The starting design is an 84-residue helical minibinder against a PUA domain-containing protein from Actinomycetota. All structures and binding outcomes here are computed, not measured.

Target sequence: MPHNRNLSARKLWIAFAAQHSGSVVVDDGARTALIERNTSLLHAGIVEVHGDFVAGDTVEIKDMRDVVFARGMVSVDAVQASAAAGRHSSELPDGVVTELVHRDDLVILLNTK

Starting binder: SSEEEEEELEEIFEEFKKKIIKVIELIGGDPKVTKVLLDFADVFKEQVRSQGISPKEARKMEDEIGKEFLENPDEVLKLIKRLL

Predicted complex (target, then binder):
């Protein structure tokens, strides 16, 4: 039985309640995938990592123009995220998941300019 | 005491749910939107407890989120419809 009945409510928590502890900048392809195809944010799509966060923290997700368009809960800390940024799964250390932010832990904000 | 903290948290959760019910009344009609908002009141309670958020911080969150939702119900509705 799927428990995704709470998914929209969990995304409201991420959007409005969770404190954020930094940000990431994603490339244009990742931005398009996140907005149009409801994908997870992969390390390969990350251009920059800013701030200090731990796994489970919420970060702001920015486009190449530094505009926040999403928020999400990260799977790794900022050091691991910086080391993995821009790398495909074959380039990651063993045990590091390919997504920085799972699609179920990611919310697109309404004012995406 | 921890019993007093638990009583404070339960009061905060009840006040949050009351504000969520007022938001539902402002937005009106759609059973799916209503369910998301009621589930959000439950998610708030679950997250406050699982993250060990103090009653003081939980009350601040309840006040701030409640104010934002009550002042911007159309924006909340738009977001929920996008999430559905």
């Amino acid at each position: 039985m799927p428990h995704n009945r709470n998914l929209s409510a969990r995304k409201l928590w991420i959007a409005f309640a969770a404190q954020h502890s930094g940000s990431v900048v994603v490339d244009d392809g990742a931005r398009t995938a996140l907005i149009e195809r409801n994908t997870s944010l992969l390390h390969a799509g990350i251009v920059e990592v800013h701030g200090d966060f731990v796994a489970g923290d919420t970060v702001e997700i920015k486009d190449m123009r530094d505009v926040v368009f999403a928020r999400g809960m990260v799977s790794v800390d900022a050091v691991q995220a910086s080391a993995a940024a821009g790398r495909h799964s074959s380039e990651l250390p063993d045990g590091v998941v390919t997504e920085l932010v799972h699609r179920d832990d990611l919310v697109i904000l309404l004012n995406t300019k | 005491s921890s019993e007093e903290e638990e009583e404070e948290l339960e009061e905060i959760f009840e006040e949050f749910k009351k504000k969520i019910i007022k938001v539902i009344e402002l937005i009106g009609g759609d059973p799916k939107v209503t369910k998301v908002l009621l589930d959000f009141a439950d998610v708030f309670k679950e997250q406050v407890r699982s993250q060990g958020i103090s009653p003081k911080e939980a009350r601040k969150m309840e006040d701030e989120i409640g104010k934002e939702f009550l002042e911007n119900p159309d924006e909340v509705l738009k977001l929920i419809k996008r999430l559905l």

The binder's second, third and fourth helices gather around a target helix running from Ser8 to Ala17. Binder Phe40, Val43, Phe44, Gln47 and Met61 surround target Trp13. Binder Glu68, Phe69 and Leu79 meet target Phe16, while Phe40, Leu79, Ile80 and Leu83 cover target Leu12. Each variant is compared with the baseline, the best design so far, which is initially this one.

## Variant 1

Problem: Does L79E+I80V gain or lose predicted affinity relative to the baseline?

Solution: It loses heavily, and no reliable complex emerges. On the binder's fourth helix, Leu79 lies against target Leu12, Phe16 and Leu110, and Ile80 against Leu12. Placing a charge among these greasy side chains while shortening its neighbor is probably costly.

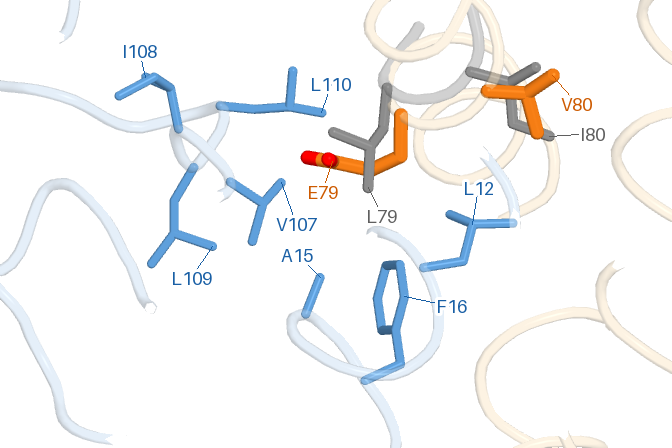
L79E+I80V overlaid on the baseline pose near target Leu12, Phe16 and Leu110, with old side chains gray, new ones orange and target residues blue. The close-ups each come from a single predicted structure, whose polar contacts are dashed; the text follows the consensus of the predictions, so the two can differ.

## Variant 2

Problem: Is M61L+K78P+L79V+L83I a better binder than the baseline?

Solution: No, it is predicted to be far poorer, with no dependable placement. Binder Met61 normally touches target Trp13 and Ala17, and Leu79 and Leu83 cover target Leu12. A proline and two beta-branched residues may destabilize the binder's fourth helix.

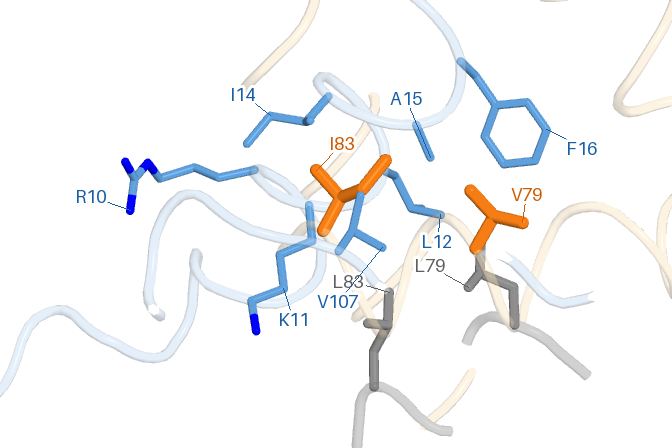
L79V and L83I overlaid on the baseline pose near target Lys11, Leu12 and Phe16.

## Variant 3

Problem: Does E64R+L79M leave modelled binding better or worse?

Solution: Better, and both substitutions enter the baseline. On the binder's third helix, Glu64 has no lasting contact, whereas Arg64 hydrogen-bonds to the backbone of target Phe16 and Ala17. Arginine suits the exposed carbonyls at a helix end. Binder Met79 keeps target Phe16 but lets go of Leu12 and Leu110, and binder Phe40 gains target Ala17. Either substitution could supply the benefit.

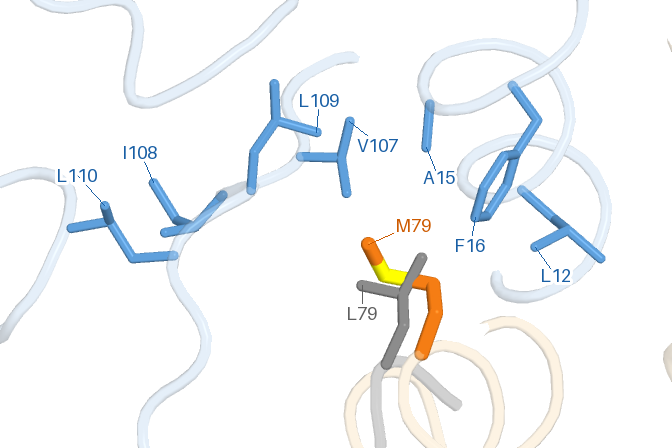
L79M beside target Leu12, Phe16 and Leu110.

## Variant 4

Problem: Is R64V+K78Q worth pursuing for binding?

Solution: Not for binding; the prediction is essentially unchanged, so the baseline stays. Binder Val64 gives up the arginine's hydrogen bonds, and position 78 only grazes the target either way. Those bonds therefore seem dispensable, which hints that Met79 drives the preceding gain.

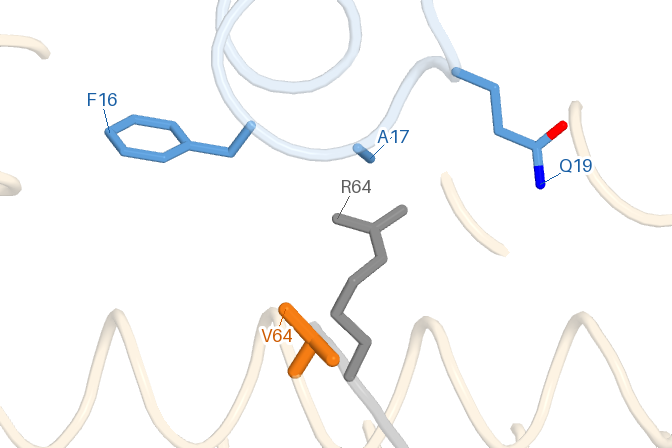
R64V near target Phe16, Ala17 and Gln19.

## Variant 5

Problem: Is F40Y+E68V+F69M+M79L predicted to improve on the baseline?

Solution: No, it is a large step backward. Binder Met69 loses the hold that Phe69 has on target Leu12 and Phe16, while Tyr40 trades target Ala17 for Ala9. Binder Val68 and Leu79 still reach target Phe16. Losing the ring at 69 is a plausible cause, though it is not tested alone.

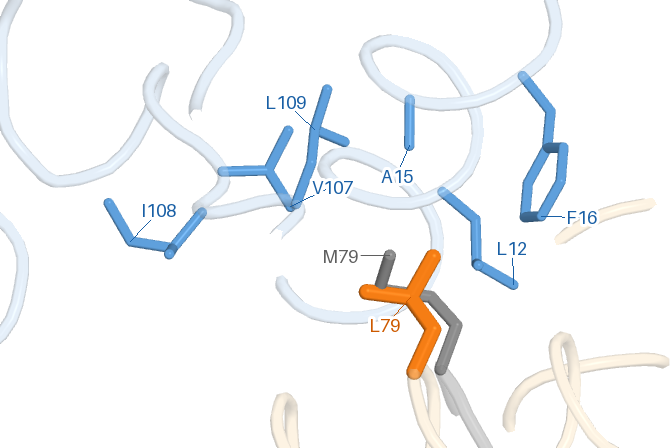
M79L beside target Leu12 and Phe16.

## Variant 6

Problem: Does D39K+F44Y+R64M+F69I gain or lose predicted affinity?

Solution: It loses sharply, and the binder cannot be placed with confidence. The substitutions reverse a charge beside target Asn6, add a hydroxyl near target Trp13, and remove binder Arg64 and Phe69. Since Arg64 appears expendable, suspicion falls on the others, including the repeated loss of Phe69.

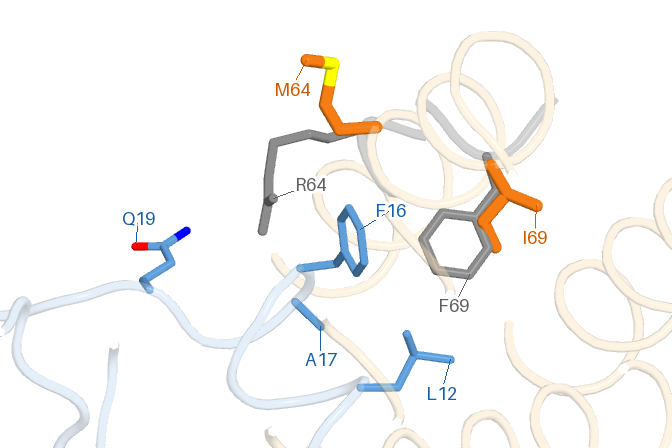
R64M and F69I overlaid on the baseline pose near target Leu12, Phe16 and Ala17.

## Variant 7

Problem: Is E46Q+E68A+L84E a better binder than the baseline?

Solution: No, it is computed to be poorer. Neutral Gln46 on the binder's second helix drops the salt bridge from Glu46 to target Arg5, and Ala68 is too short to reach target Phe16. At the binder's tail, Glu84 loses a faint contact with target Ser8, while Arg82 loses its hydrogen bond to target Ile108. These losses may add up.

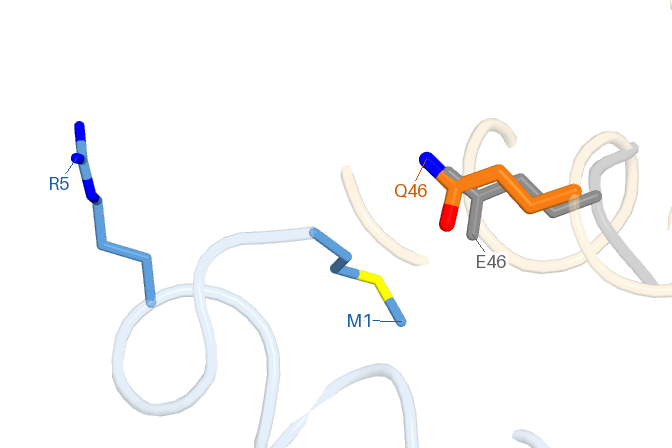
E46Q near target Met1 and Arg5.

## Variant 8

Problem: Does K35R+F40E leave modelled binding better or worse?

Solution: Much worse, with no trustworthy pose. Binder Lys35 only brushes target Asn6, and arginine keeps its charge. The likelier culprit is Glu40, which puts a carboxylate where binder Phe40 nestles against target Leu12, Trp13 and Ala17.

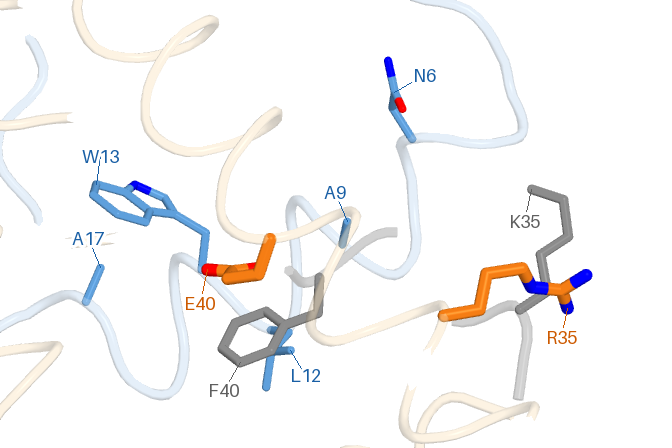
K35R+F40E near target Asn6, Leu12 and Trp13.

## Variant 9

Problem: Is M79A+L84G worth pursuing for binding?

Solution: No, it is predicted to bind far worse. Binder Ala79 still touches target Phe16 but fills much less space, and glycine may fray the binder's tail. Consistent with loosening there, binder Arg82 and Leu83 lose their hydrogen bonds to target Ile108 and Ser8, respectively.

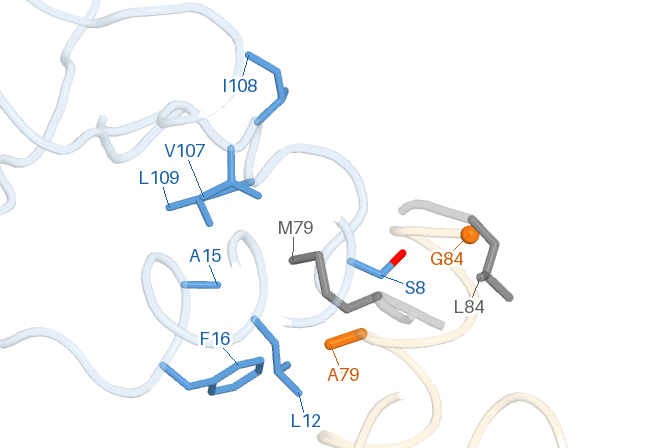
M79A+L84G near target Ser8, Leu12 and Phe16.

## Variant 10

Problem: Is F40T+F44I+R82F+L84Q predicted to improve on the baseline?

Solution: No, it falls far behind and yields no convincing complex. Binder Phe40 and Phe44 both press against target Trp13, so smaller residues probably hollow out its pocket. Binder Phe82 also lacks the side-chain donors that let arginine bond to the backbone of target Ile108.

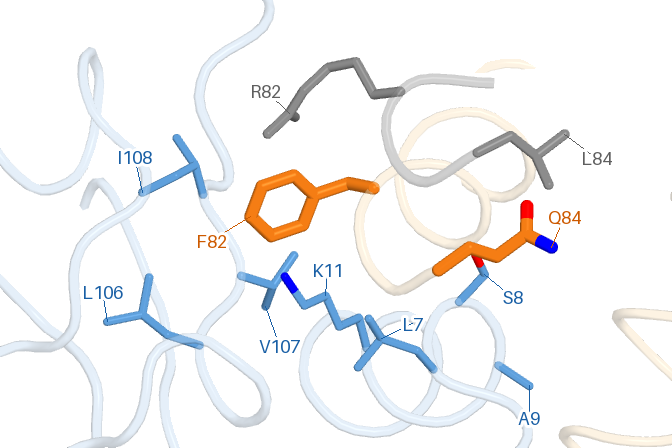
R82F and L84Q overlaid on the baseline pose near target Ser8, Lys11 and Ile108.

## Variant 11

Problem: Does E15D+Q51K+K67S+E68Y gain or lose predicted affinity?

Solution: It gains, and all four substitutions join the baseline. Binder Tyr68 meets target Phe16 as glutamate does, but offers an aromatic face, a plausible source of the gain. Binder Asp15 and Ser67 stay clear of the target, and Lys51 skims target Gly56. Binder Ile65 also picks up target Trp13, and Met79 adds target Leu12 and Ala15, although Arg64 loses its bond to target Phe16.

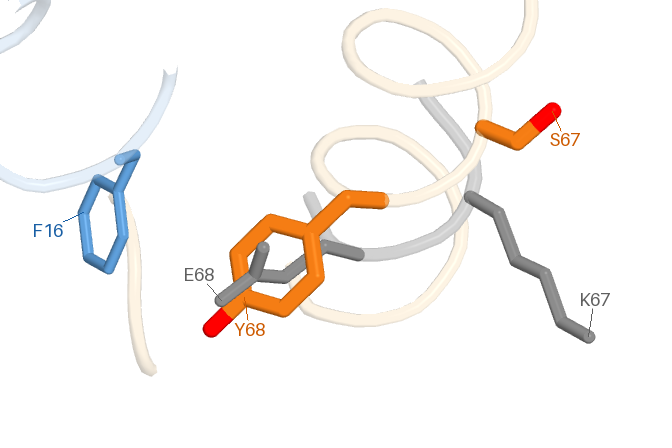
E68Y and K67S near target Phe16.

## Variant 12

Problem: Is I12T+K56L+E57R a better binder than the baseline?

Solution: No, they are predicted to be on par, and the baseline stands. These positions on the binder's first and third helices make no sustained target contact before or after, which likely explains their tolerance.

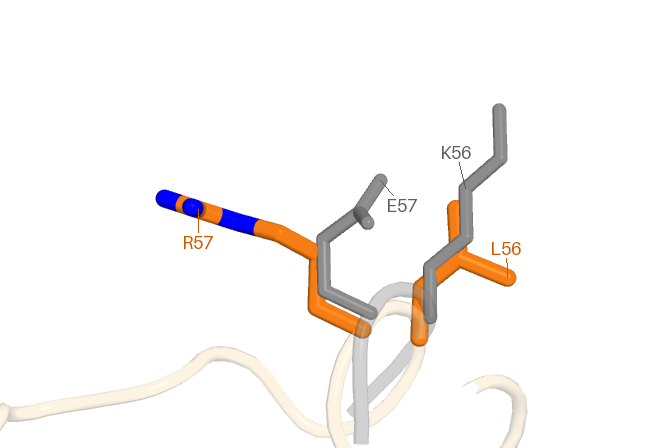
K56L and E57R, with no target residue close enough to show.

## Variant 13

Problem: Does Q47F+M79F leave modelled binding better or worse?

Solution: Worse. Binder Phe47 touches target Trp13, as glutamine does. Binder Phe79 keeps methionine's partners and adds target Leu109, yet binder Leu83 loses its backbone hydrogen bond to target Ser8. The rigid ring may nudge the fourth helix out of place, so extra contact need not help.

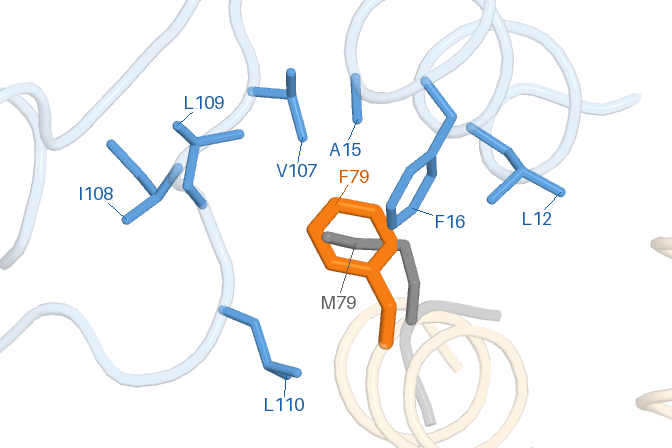
M79F among target Leu12, Phe16, Val107 and Leu109.

## Variant 14

Problem: Is F40L+V43N+R82N worth pursuing for binding?

Solution: No, it is expected to bind worse. Binder Leu40 keeps target Leu12 and Trp13 but misses Ala17, and polar Asn43 loses target Ala9. Binder Asn82 rests against target Leu110 without the backbone hydrogen bond that Arg82 makes there in the baseline. Thinner nonpolar cover over the target helix may be responsible.

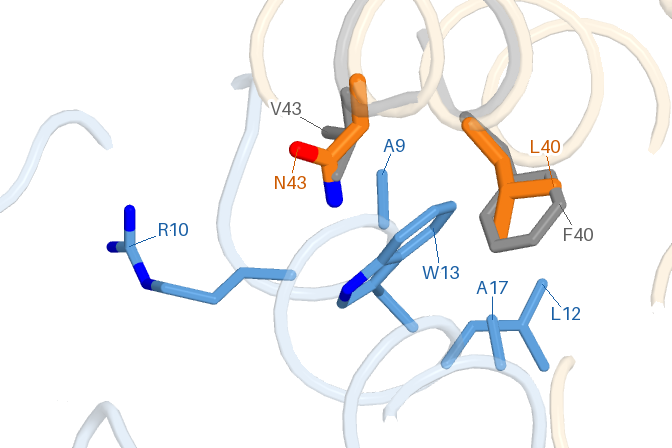
F40L and V43N near target Ala9, Leu12, Trp13 and Ala17.

## Variant 15

Problem: Is E46H+M61F+I65V predicted to improve on the baseline?

Solution: No, it is a step backward. Binder His46 loses a marginal contact with target Asn6. Binder Phe61 keeps target Trp13 and adds Ala17, while Val65 moves from those residues to Phe16. Binder Phe40 and Arg64 both lose target Ala17, suggesting that the bulkier residue at 61 shifts the fit.

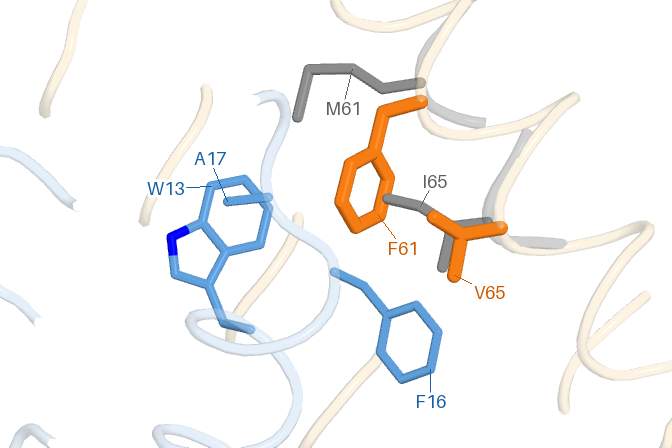
M61F and I65V near target Trp13, Phe16 and Ala17, with the baseline binder overlaid on the new pose.

## Variant 16

Problem: Does E6R+E14R gain or lose predicted affinity?

Solution: Neither, so the baseline is retained. Both charge reversals lie on the binder's first helix, away from the interface, where charge seems to matter little.

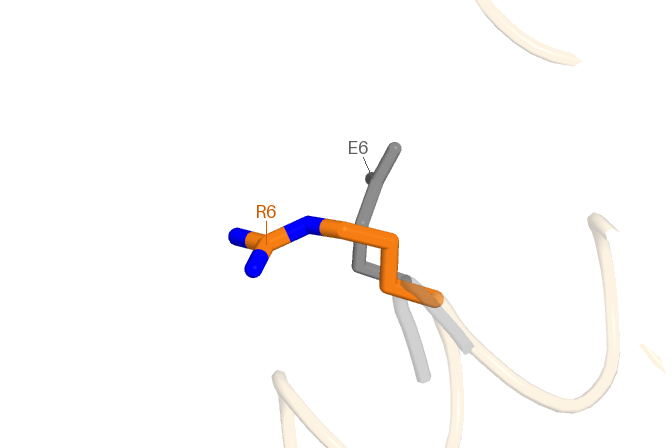
E6R, with no target residue near enough to draw.

## Variant 17

Problem: Is I65V+M79Q+R82H a better binder than the baseline?

Solution: Yes, it is predicted to be better and becomes the baseline. Binder Gln79 gives up target Leu12, Ala15 and Val107, but keeps Phe16 and hydrogen-bonds to the backbone of Ile108 and Leu110. Its neutral amide can donate to backbone carbonyls, which the glutamate tried earlier cannot. Binder His82 leans on target Leu110 without arginine's bond, and Val65 keeps only target Ala17. Gln79 is the likeliest contributor, though it is not isolated.

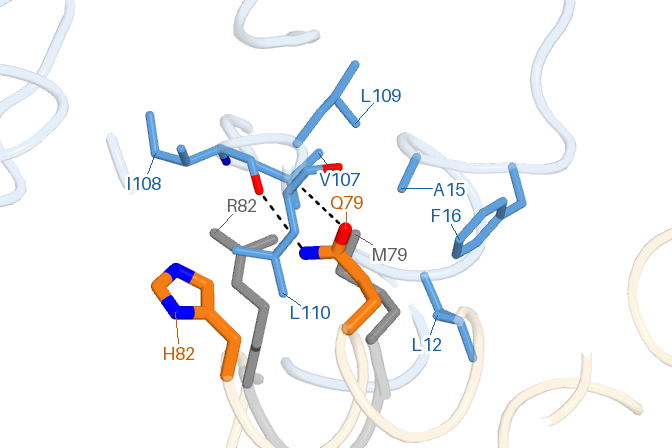
M79Q and R82H near target Phe16, Ile108 and Leu110.

## Variant 18

Problem: Does L37V+K78R+Q79I leave modelled binding better or worse?

Solution: Far worse. Binder Ile79 retains target Phe16 but has no amide to bond with the target backbone. Binder Arg78 leaves target Leu110 and only grazes Asn111, while Val37 loses a slight contact with target Leu12. The missing hydrogen bonds probably matter most.

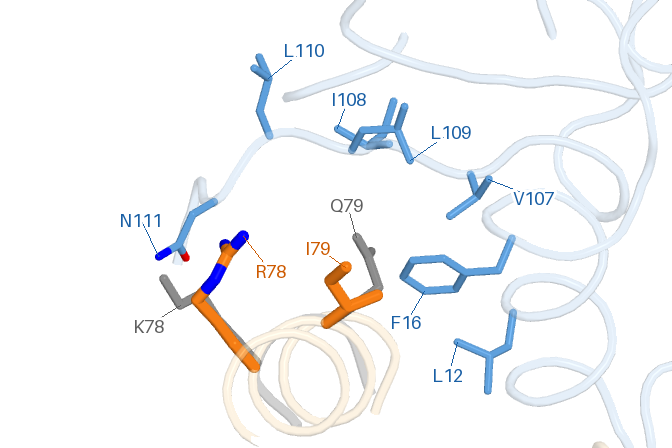
Q79I and K78R near target Phe16, Ile108, Leu110 and Asn111.

## What the target wants

The best design is variant 17, carrying E15D+Q51K+E64R+I65V+K67S+E68Y+L79Q+R82H. It is predicted to bind far better than the start, with a confidently modelled interface.

Final binder: SSEEEEEELEEIFEDFKKKIIKVIELIGGDPKVTKVLLDFADVFKEQVRSKGISPKEARKMEDRVGSYFLENPDEVLKQIKHLL

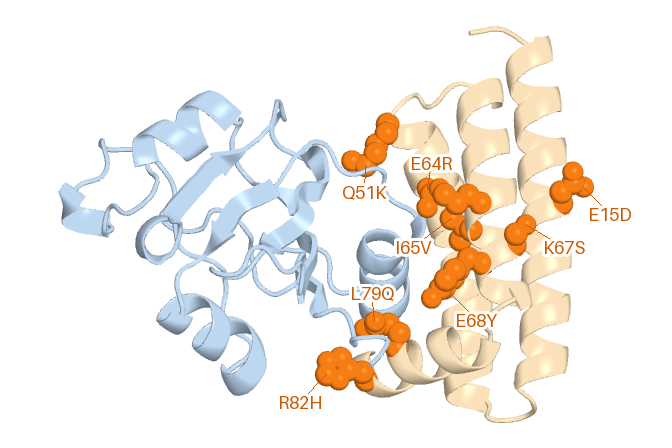
The final complex, with the target pale blue, the binder pale orange and side chains that differ from the start as orange spheres.

The predictions favor a largely nonpolar cradle for target Leu12, Trp13 and Phe16. On the binder, that means phenylalanine at 40, 44 and 69, Val43 and Met61 beside the tryptophan, Ile80 and Leu83 over the leucine, and tyrosine at 68 against the phenylalanine. Binder position 79 fares best with a long, flexible, neutral side chain, particularly glutamine, which bridges target Phe16 and the backbone of Ile108 and Leu110. Binder Arg64 bonds to the end of the target helix but appears optional, and the tested positions away from the interface are permissive.

The predictions disfavor negative charge at binder positions 40 and 79, smaller replacements for the central phenylalanines, short, beta-branched or aromatic residues at 79, and proline or glycine near the binder's C-terminus. Because every variant combines substitutions, each single-position preference remains an inference.